# Side-chain substitutions in a nanobody against a phage tail tube protein

The target was a phage tail tube protein from Ruminococcus, possibly a single domain of it.

Target sequence: MTKKSYGRLILGGHDFQVKDCGMTKFYIFDNDEDIDEERDIITKTVSMEVSFEKGSFDNEEITPRLNINEFPTGKTTLSEMIGMEFEVSSIKEAFEREDTLYVFEHEPLVNYKWSIIGVEDNLVHVKISGTAITDGYSKPPKTAVFEGEFWLAH

Starting nanobody (VHH), numbered sequentially along the chain: EVQLVESGGGVVQPGRSLRLSCAASGFTFSKYSMHWVRQAPGKGLEWIGNINFGGRTNYNPSLKSLVTISRDDSTNTLYLQMNSLRAEDTAIYYCARTKGRGFYYGMGNLVYWGKGTLVTVSS

Here is the predicted structure of the unmutated complex.
Amino acid sequence: MTKKSYGRLILGGHDFQVKDCGMTKFYIFDNDEDIDEERDIITKTVSMEVSFEKGSFDNEEITPRLNINEFPTGKTTLSEMIGMEFEVSSIKEAFEREDTLYVFEHEPLVNYKWSIIGVEDNLVHVKISGTAITDGYSKPPKTAVFEGEFWLAH
Amino acid sequence: EVQLVESGGGVVQPGRSLRLSCAASGFTFSKYSMHWVRQAPGKGLEWIGNINFGGRTNYNPSLKSLVTISRDDSTNTLYLQMNSLRAEDTAIYYCARTKGRGFYYGMGNLVYWGKGTLVTVSS
């Protein structure tokens, strides 16, 4: 029987537990560029979607959701990806990627980094940190720092 | 090689419902988020919504109560159900796919498009 420890998100000091559901998953795909170019070696891309249990933020109840779109890895197996780090710190890249943390709305993540820490009991262990937009309608937009540590089915 | 072919358009009366289909080929359909976009005569493109490869749907807030997006990965088909149609829903309806397998919200990464299917809502 597998222990159900899936991790958490800390957003602006508020704790949100990862929700184990079909919308909490680490994805590994063949890299379409390698396929389209008919390369001898087809490498993998990785992405993730993480759902959270409801909790309190800014005196409101929210159900956060994290979506990180695919990154090329240059690798062919998950074990080779352990220790890899990914970062978005360019405003141009951030808007092109449209990675999001849903707080009150789907807002792009404009600054973050994440790492594949390991594989434990067929769960991919990841860590992430960055800055999320929490209210894109304010001028200037409100933001909060976040960090998370997740164990994701794949 | 990526091909998207919409169907099911036509003339419908206001208040009626219509279901559009998009037949996909040339890629592994089940691994991609799929989108619907429309363009009314003389207007710009309007994102309707998507359904991602995990099955989660997201909708333009102004259309959320009027539309439902679904997919059938066994037949490589994307669907748009539209209810309570109004004259302002007259448009060419396109299905579209992003360059990569992303959880996109909007039209910023849509690269592959069908030719569209015309829906005319008219008395």

Every structure here, and every gain, loss or tie, was computed rather than measured.

## 1. Y to E at position 104

The first variant changed Y to E at position 104, in the nanobody's CDR3 loop. The starting design, which served as the template, had no reliable placement on the target, so the tyrosine's contacts were unknown.

The variant underperformed in silico and was dropped. Its placement was also uncertain, leaving no contacts to explain the result.

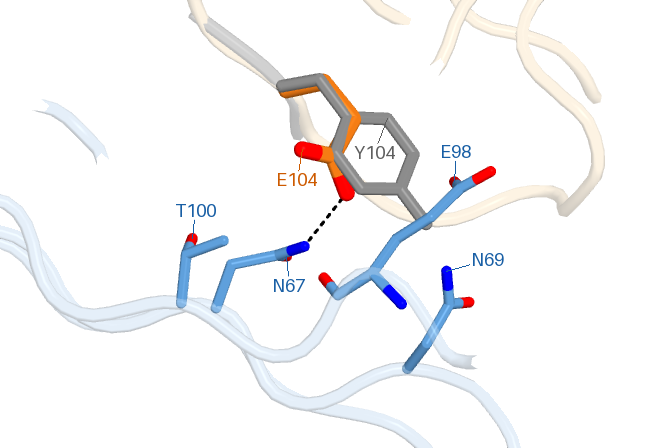
Y to E at position 104, with the old binder laid onto the new pose, the old side chain gray, the new one orange, and target N67, N69, E98 and T100 blue. Only one of the repeated predictions is pictured each time, with dashes for its possible hydrogen bonds; the description keeps to bonds found in a majority of the models.

## 2. G to R at position 108

Further along CDR3 came G to R at position 108. No contacts could be assigned to the glycine either.

This variant came out ahead in the prediction and became the template. The nanobody now had a well-defined position, with R108 resting against target F95 and E98 and forming a salt bridge to target E96. A long, positively charged side chain probably suited this acidic patch.

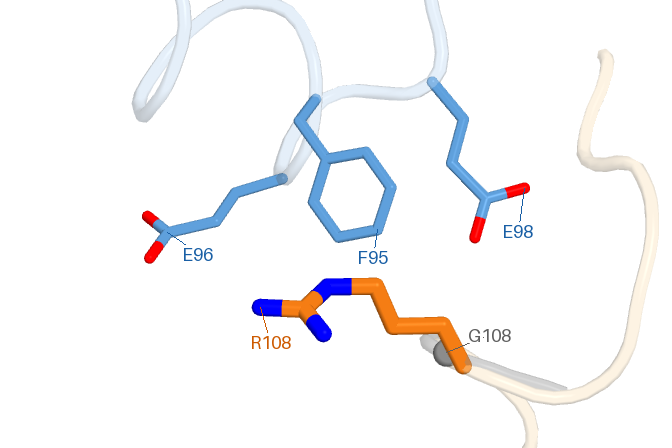
G to R at position 108, with target F95, E96 and E98.

## 3. Y to L at position 32

In CDR1, the substitution was Y to L at position 32. The tyrosine had made a hydrogen bond to target D32.

Leucine underperformed in silico, so Y32 stayed. The model could no longer place the nanobody with confidence. Leucine's side chain cannot form a hydrogen bond, which may have mattered beside the aspartate.

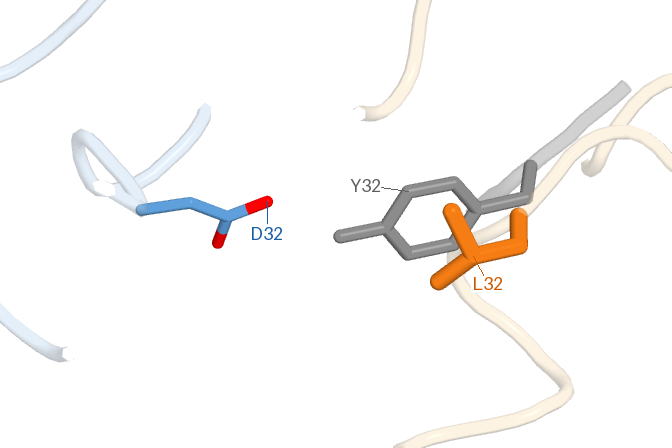
Y to L at binder position 32, with target D32.

## 4. R to W at position 56

This variant changed R to W at position 56, in CDR2. The arginine had formed a salt bridge with target E49 and lain against target M23 and R65, close to the latter's positive charge.

The prediction put the variant behind the template. No dependable arrangement of the complex emerged, so the cause was unclear, though tryptophan's large, rigid ring may have fitted poorly.

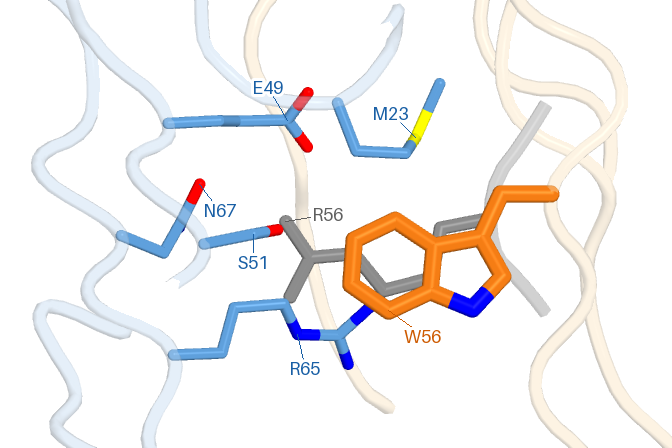
R to W at position 56, with target M23, E49, S51, R65 and N67.

## 5. R to P at position 108

Changing R to P at position 108 replaced the arginine that touched target F95 and E98 and paired with target E96.

Proline came out behind in the prediction, and R108 was kept. The nanobody's placement became uncertain. Proline has neither arginine's reach nor its charge, and it may also have constrained the loop unfavorably.

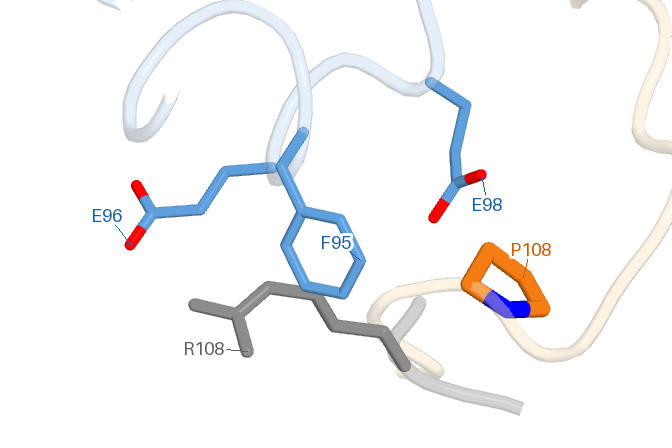
R to P at position 108, with target F95, E96 and E98.

## 6. G to L at position 100

Next was G to L at position 100, in CDR3, where the glycine had no consistent contact with the target.

The variant outperformed the template in silico, and L100 was carried forward alongside R108. Leucine made no consistent contact either, so the contacts did not explain the gain. It may have helped by limiting the loop's flexibility.

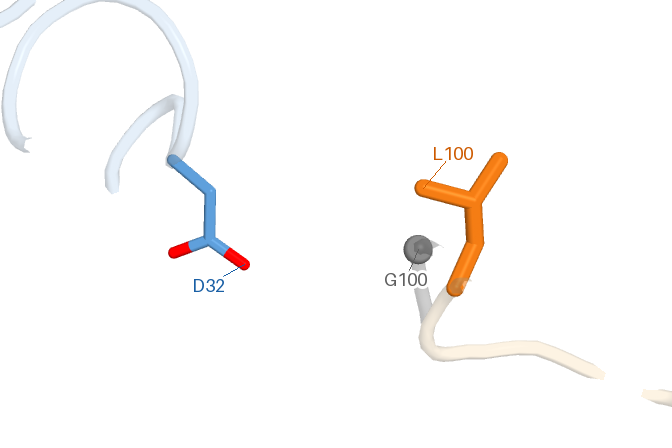
G to L at position 100, with target D32.

## 7. G to D at position 55 and F to G at position 103

Two substitutions came together: G to D at position 55 in CDR2, and F to G at position 103 in CDR3. G55 had only grazed target M23. F103 had nestled against target Y27, M48, E49 and N67, with a backbone hydrogen bond to target N69.

The pair fell far behind in the prediction and was discarded. The complex had no reliable geometry. Removing a well-packed aromatic ring was a plausible cause, but its effect could not be separated from that of the new aspartate.

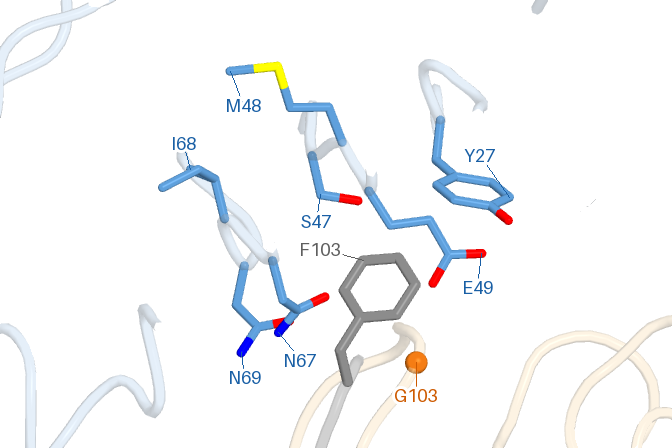
F to G at position 103, with target Y27, S47, M48, E49, N67, I68 and N69.

## 8. N to S at position 58

In CDR2, N to S at position 58 replaced an asparagine that hydrogen-bonded to target R65 and H106.

Serine underperformed in silico, leaving the template unchanged. It kept no steady hold on the target, probably because it was too short to reach the partners of asparagine's amide.

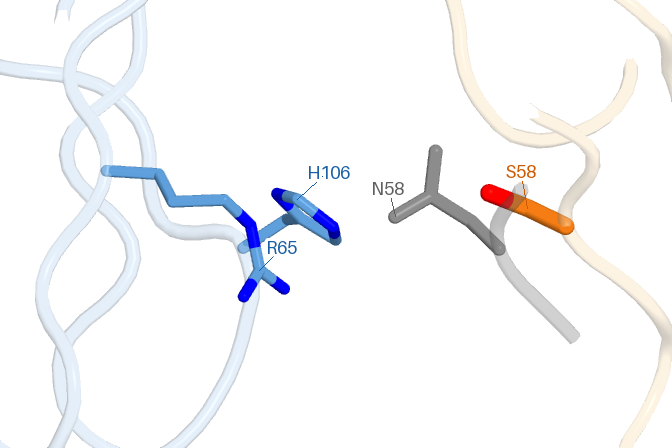
N to S at position 58, with target R65 and H106.

## 9. G to M at position 54

Also in CDR2 was G to M at position 54. The glycine had lightly brushed target G22 and M23.

This variant came out behind in the prediction and was not kept. M54 settled against target Y27, and binder N109 gained a hydrogen bond to the backbone of target E96. However, binder R56 lost its hydrogen bond to target S51 and its packing against target R65, while binder F103 lost its packing against target M48. Making room for methionine may have shifted the neighboring contacts.

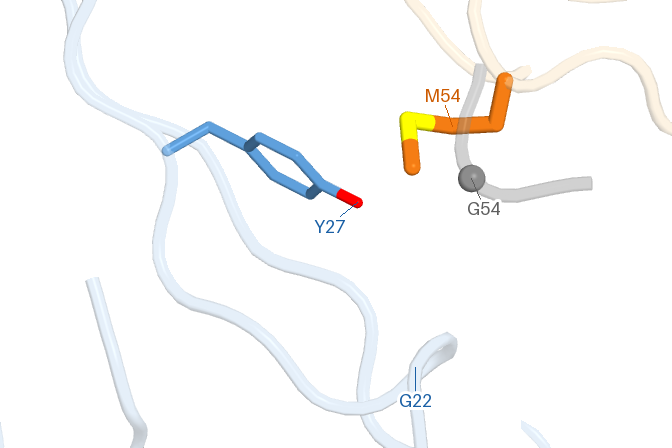
G to M at position 54, with target G22 and Y27.

## 10. F to I at position 103

Here the substitution was F to I at position 103. The phenylalanine had contacted target Y27, M48, E49 and N67, while its backbone bonded to target N69.

Isoleucine underperformed in silico, so F103 remained. I103 made backbone hydrogen bonds to target N67 and N69 but packed only against N67. Binder N109 gained a bond to the target E96 backbone, whereas binder R56 lost contacts with target S51 and R65, and binder Y105 lost its backbone bond to target E98. The site seemed to favor a broad, flat ring over a smaller, branched hydrophobic group.

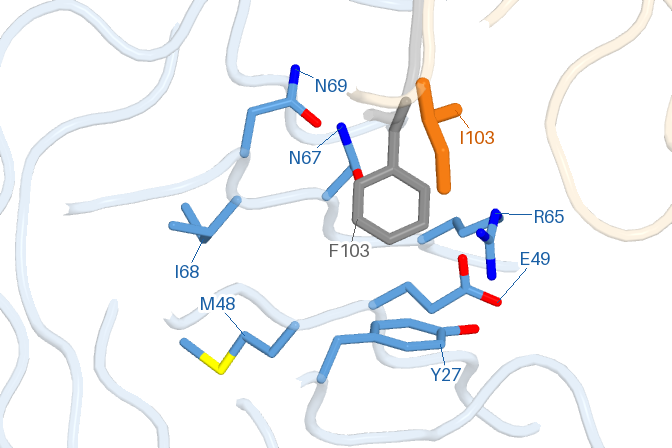
F to I at position 103, with target Y27, M48, E49, R65, N67, I68 and N69.

## 11. G to Q at position 54 and Y to G at position 104

This variant combined G to Q at position 54 with Y to G at position 104. G54 had made glancing contact with target G22 and M23, and Y104 had leaned on target E98.

The combination underperformed by a wide margin in silico, and neither change was retained. Q54 hydrogen-bonded to target Y27 and the target G22 backbone, while G104 merely skimmed target N69 and E98. Elsewhere, new hydrogen bonds joined the binder R101 backbone to target E70 and binder N109 to the target E96 backbone. Binder R56, R108 and N109 lost their respective bonds to target S51, the F95 backbone and E98.

The new bonds apparently did not offset the lost bonds and tyrosine packing, although neither substitution could be blamed alone.

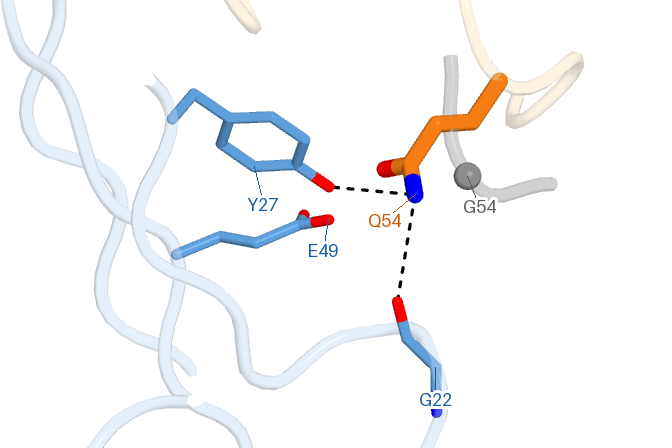
G to Q at position 54, with target G22, Y27 and E49.

## 12. G to S at position 102

In CDR3, G to S at position 102 added a small side chain where the glycine had just grazed target N69.

The prediction placed serine far behind, and G102 stayed. The nanobody no longer had a dependable position. So light a contact hardly explained the size of the effect; perhaps the loop needed a backbone shape or a tight fit that only glycine allowed.

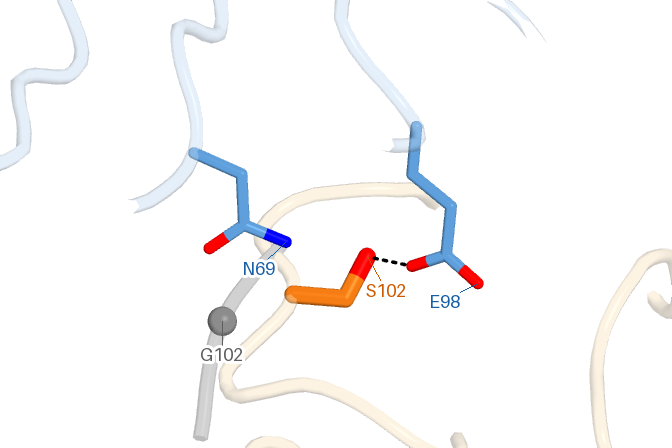
G to S at position 102, with target N69 and E98.

## 13. R to H at position 108

This variant changed R to H at position 108. In the current template, the arginine lay against target F95, hydrogen-bonded to its backbone and formed a salt bridge with target E98.

Histidine underperformed heavily in silico and was set aside. The model did not settle on a trustworthy complex. Being shorter and mostly uncharged at neutral pH, histidine probably replaced neither arginine's packing nor its charge pairing.

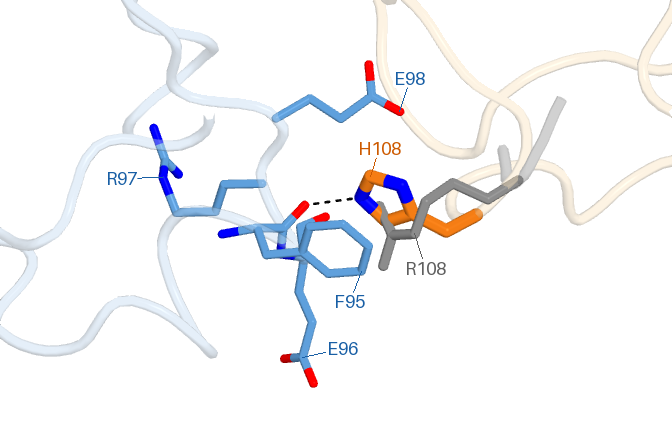
R to H at position 108, with target F95, E96, R97 and E98.

## 14. N to Y at position 52 and R to S at position 56

Two CDR2 substitutions were paired: N to Y at position 52 and R to S at position 56. N52 had scarcely reached target E49. R56 had a salt bridge to target E49, a hydrogen bond to target S51, and packing against target M23 and the like-charged R65.

This variant came out far ahead in the prediction and became the template. Y52 lightly touched target E49, R65, N67 and H106, and S56 hydrogen-bonded to target E49. In CDR3, F103 gained packing against target I68, and R108 gained a salt bridge to target E96.

Serine may have relieved repulsion from target R65 while keeping a link to E49, without the bulk of the tryptophan tried earlier. Tyrosine may have filled space nearby. Neither was tested alone, so the credit belonged to the pair.

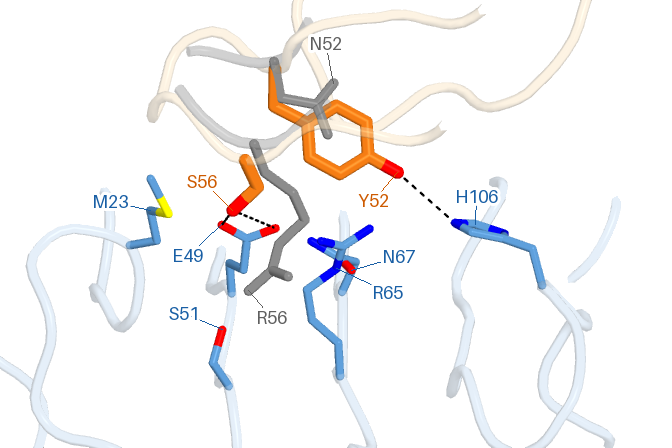
N to Y at position 52 and R to S at position 56, with target M23, E49, S51, R65, N67 and H106.

## 15. Y to R at position 104 and R to W at position 108

In CDR3, Y to R at position 104 accompanied R to W at position 108. Y104 had rested on target E98. R108 had packed against target F95, bonded to its backbone and formed salt bridges with target E96 and E98.

The variant came out about level in the prediction, and the template stayed. R104 packed against target E98, formed a salt bridge with it and hydrogen-bonded to the target R97 backbone, while W108 lay against target F95. Binder Y52, S56 and Y105 gained packing against target N67, R65 and E98, respectively. The two positions may have traded roles, with 104 now supplying the positive charge and 108 the aromatic surface.

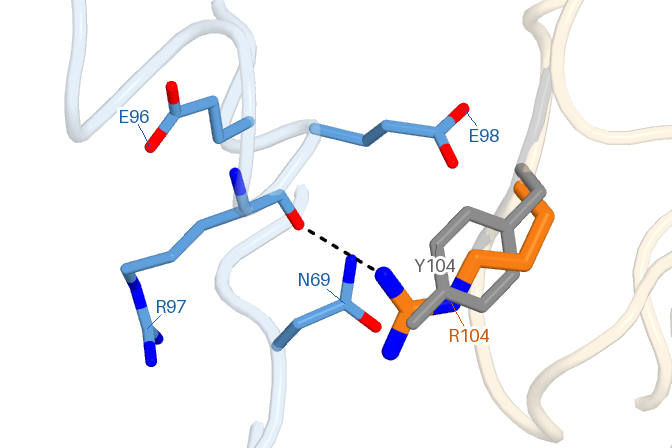
Y to R at position 104, with target N69, E96, R97 and E98.

## What the predictions favored

The best design was variant 14, which came out far ahead of the start in the prediction. It carried N to Y at position 52, R to S at position 56, G to L at position 100 and G to R at position 108.

Final sequence: EVQLVESGGGVVQPGRSLRLSCAASGFTFSKYSMHWVRQAPGKGLEWIGNIYFGGSTNYNPSLKSLVTISRDDSTNTLYLQMNSLRAEDTAIYYCARTKLRGFYYGMRNLVYWGKGTLVTVSS

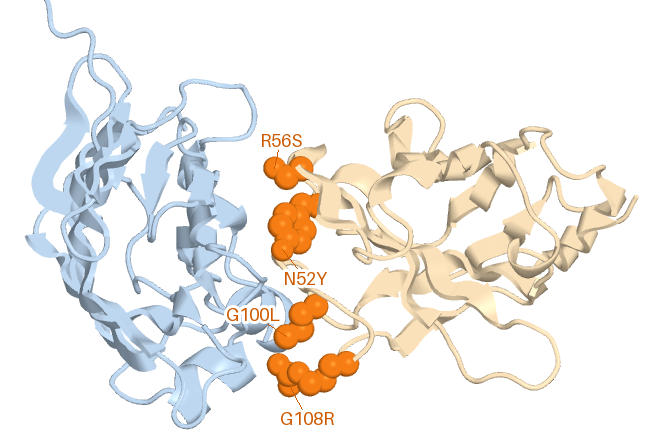
The whole final complex, with the target pale blue, the binder pale orange and the side chains that differ from the start as orange spheres.

The predictions favored a CDR3 that met the target's acidic residues with positive charge. Binder R108 paired with target E96 and E98 while resting on F95, and binder Y104, Y105 and N109 also engaged target E98. Binder R101, which was never varied, formed salt bridges with target D32 and E70. An aromatic ring was preferred at binder position 103, where it spanned target Y27, M48, E49 and N67 through N69. Within the same loop, glycine was favored at 102 and leucine at 100.

In CDR2, the favored combination was tyrosine at 52 with a small polar residue at 56, facing target E49. Binder N58 and the T57 backbone hydrogen-bonded to target R65, while binder F53 lay against target Y27 and F29. In CDR1, tyrosine was preferred to leucine at 32.

The predictions argued against shortening binder N58 or F103, and against methionine at 54, tryptophan at 56, serine at 102 or glutamate at 104. They also favored keeping an arginine near target E98: the only replacement of R108 that held level came with a new arginine at 104.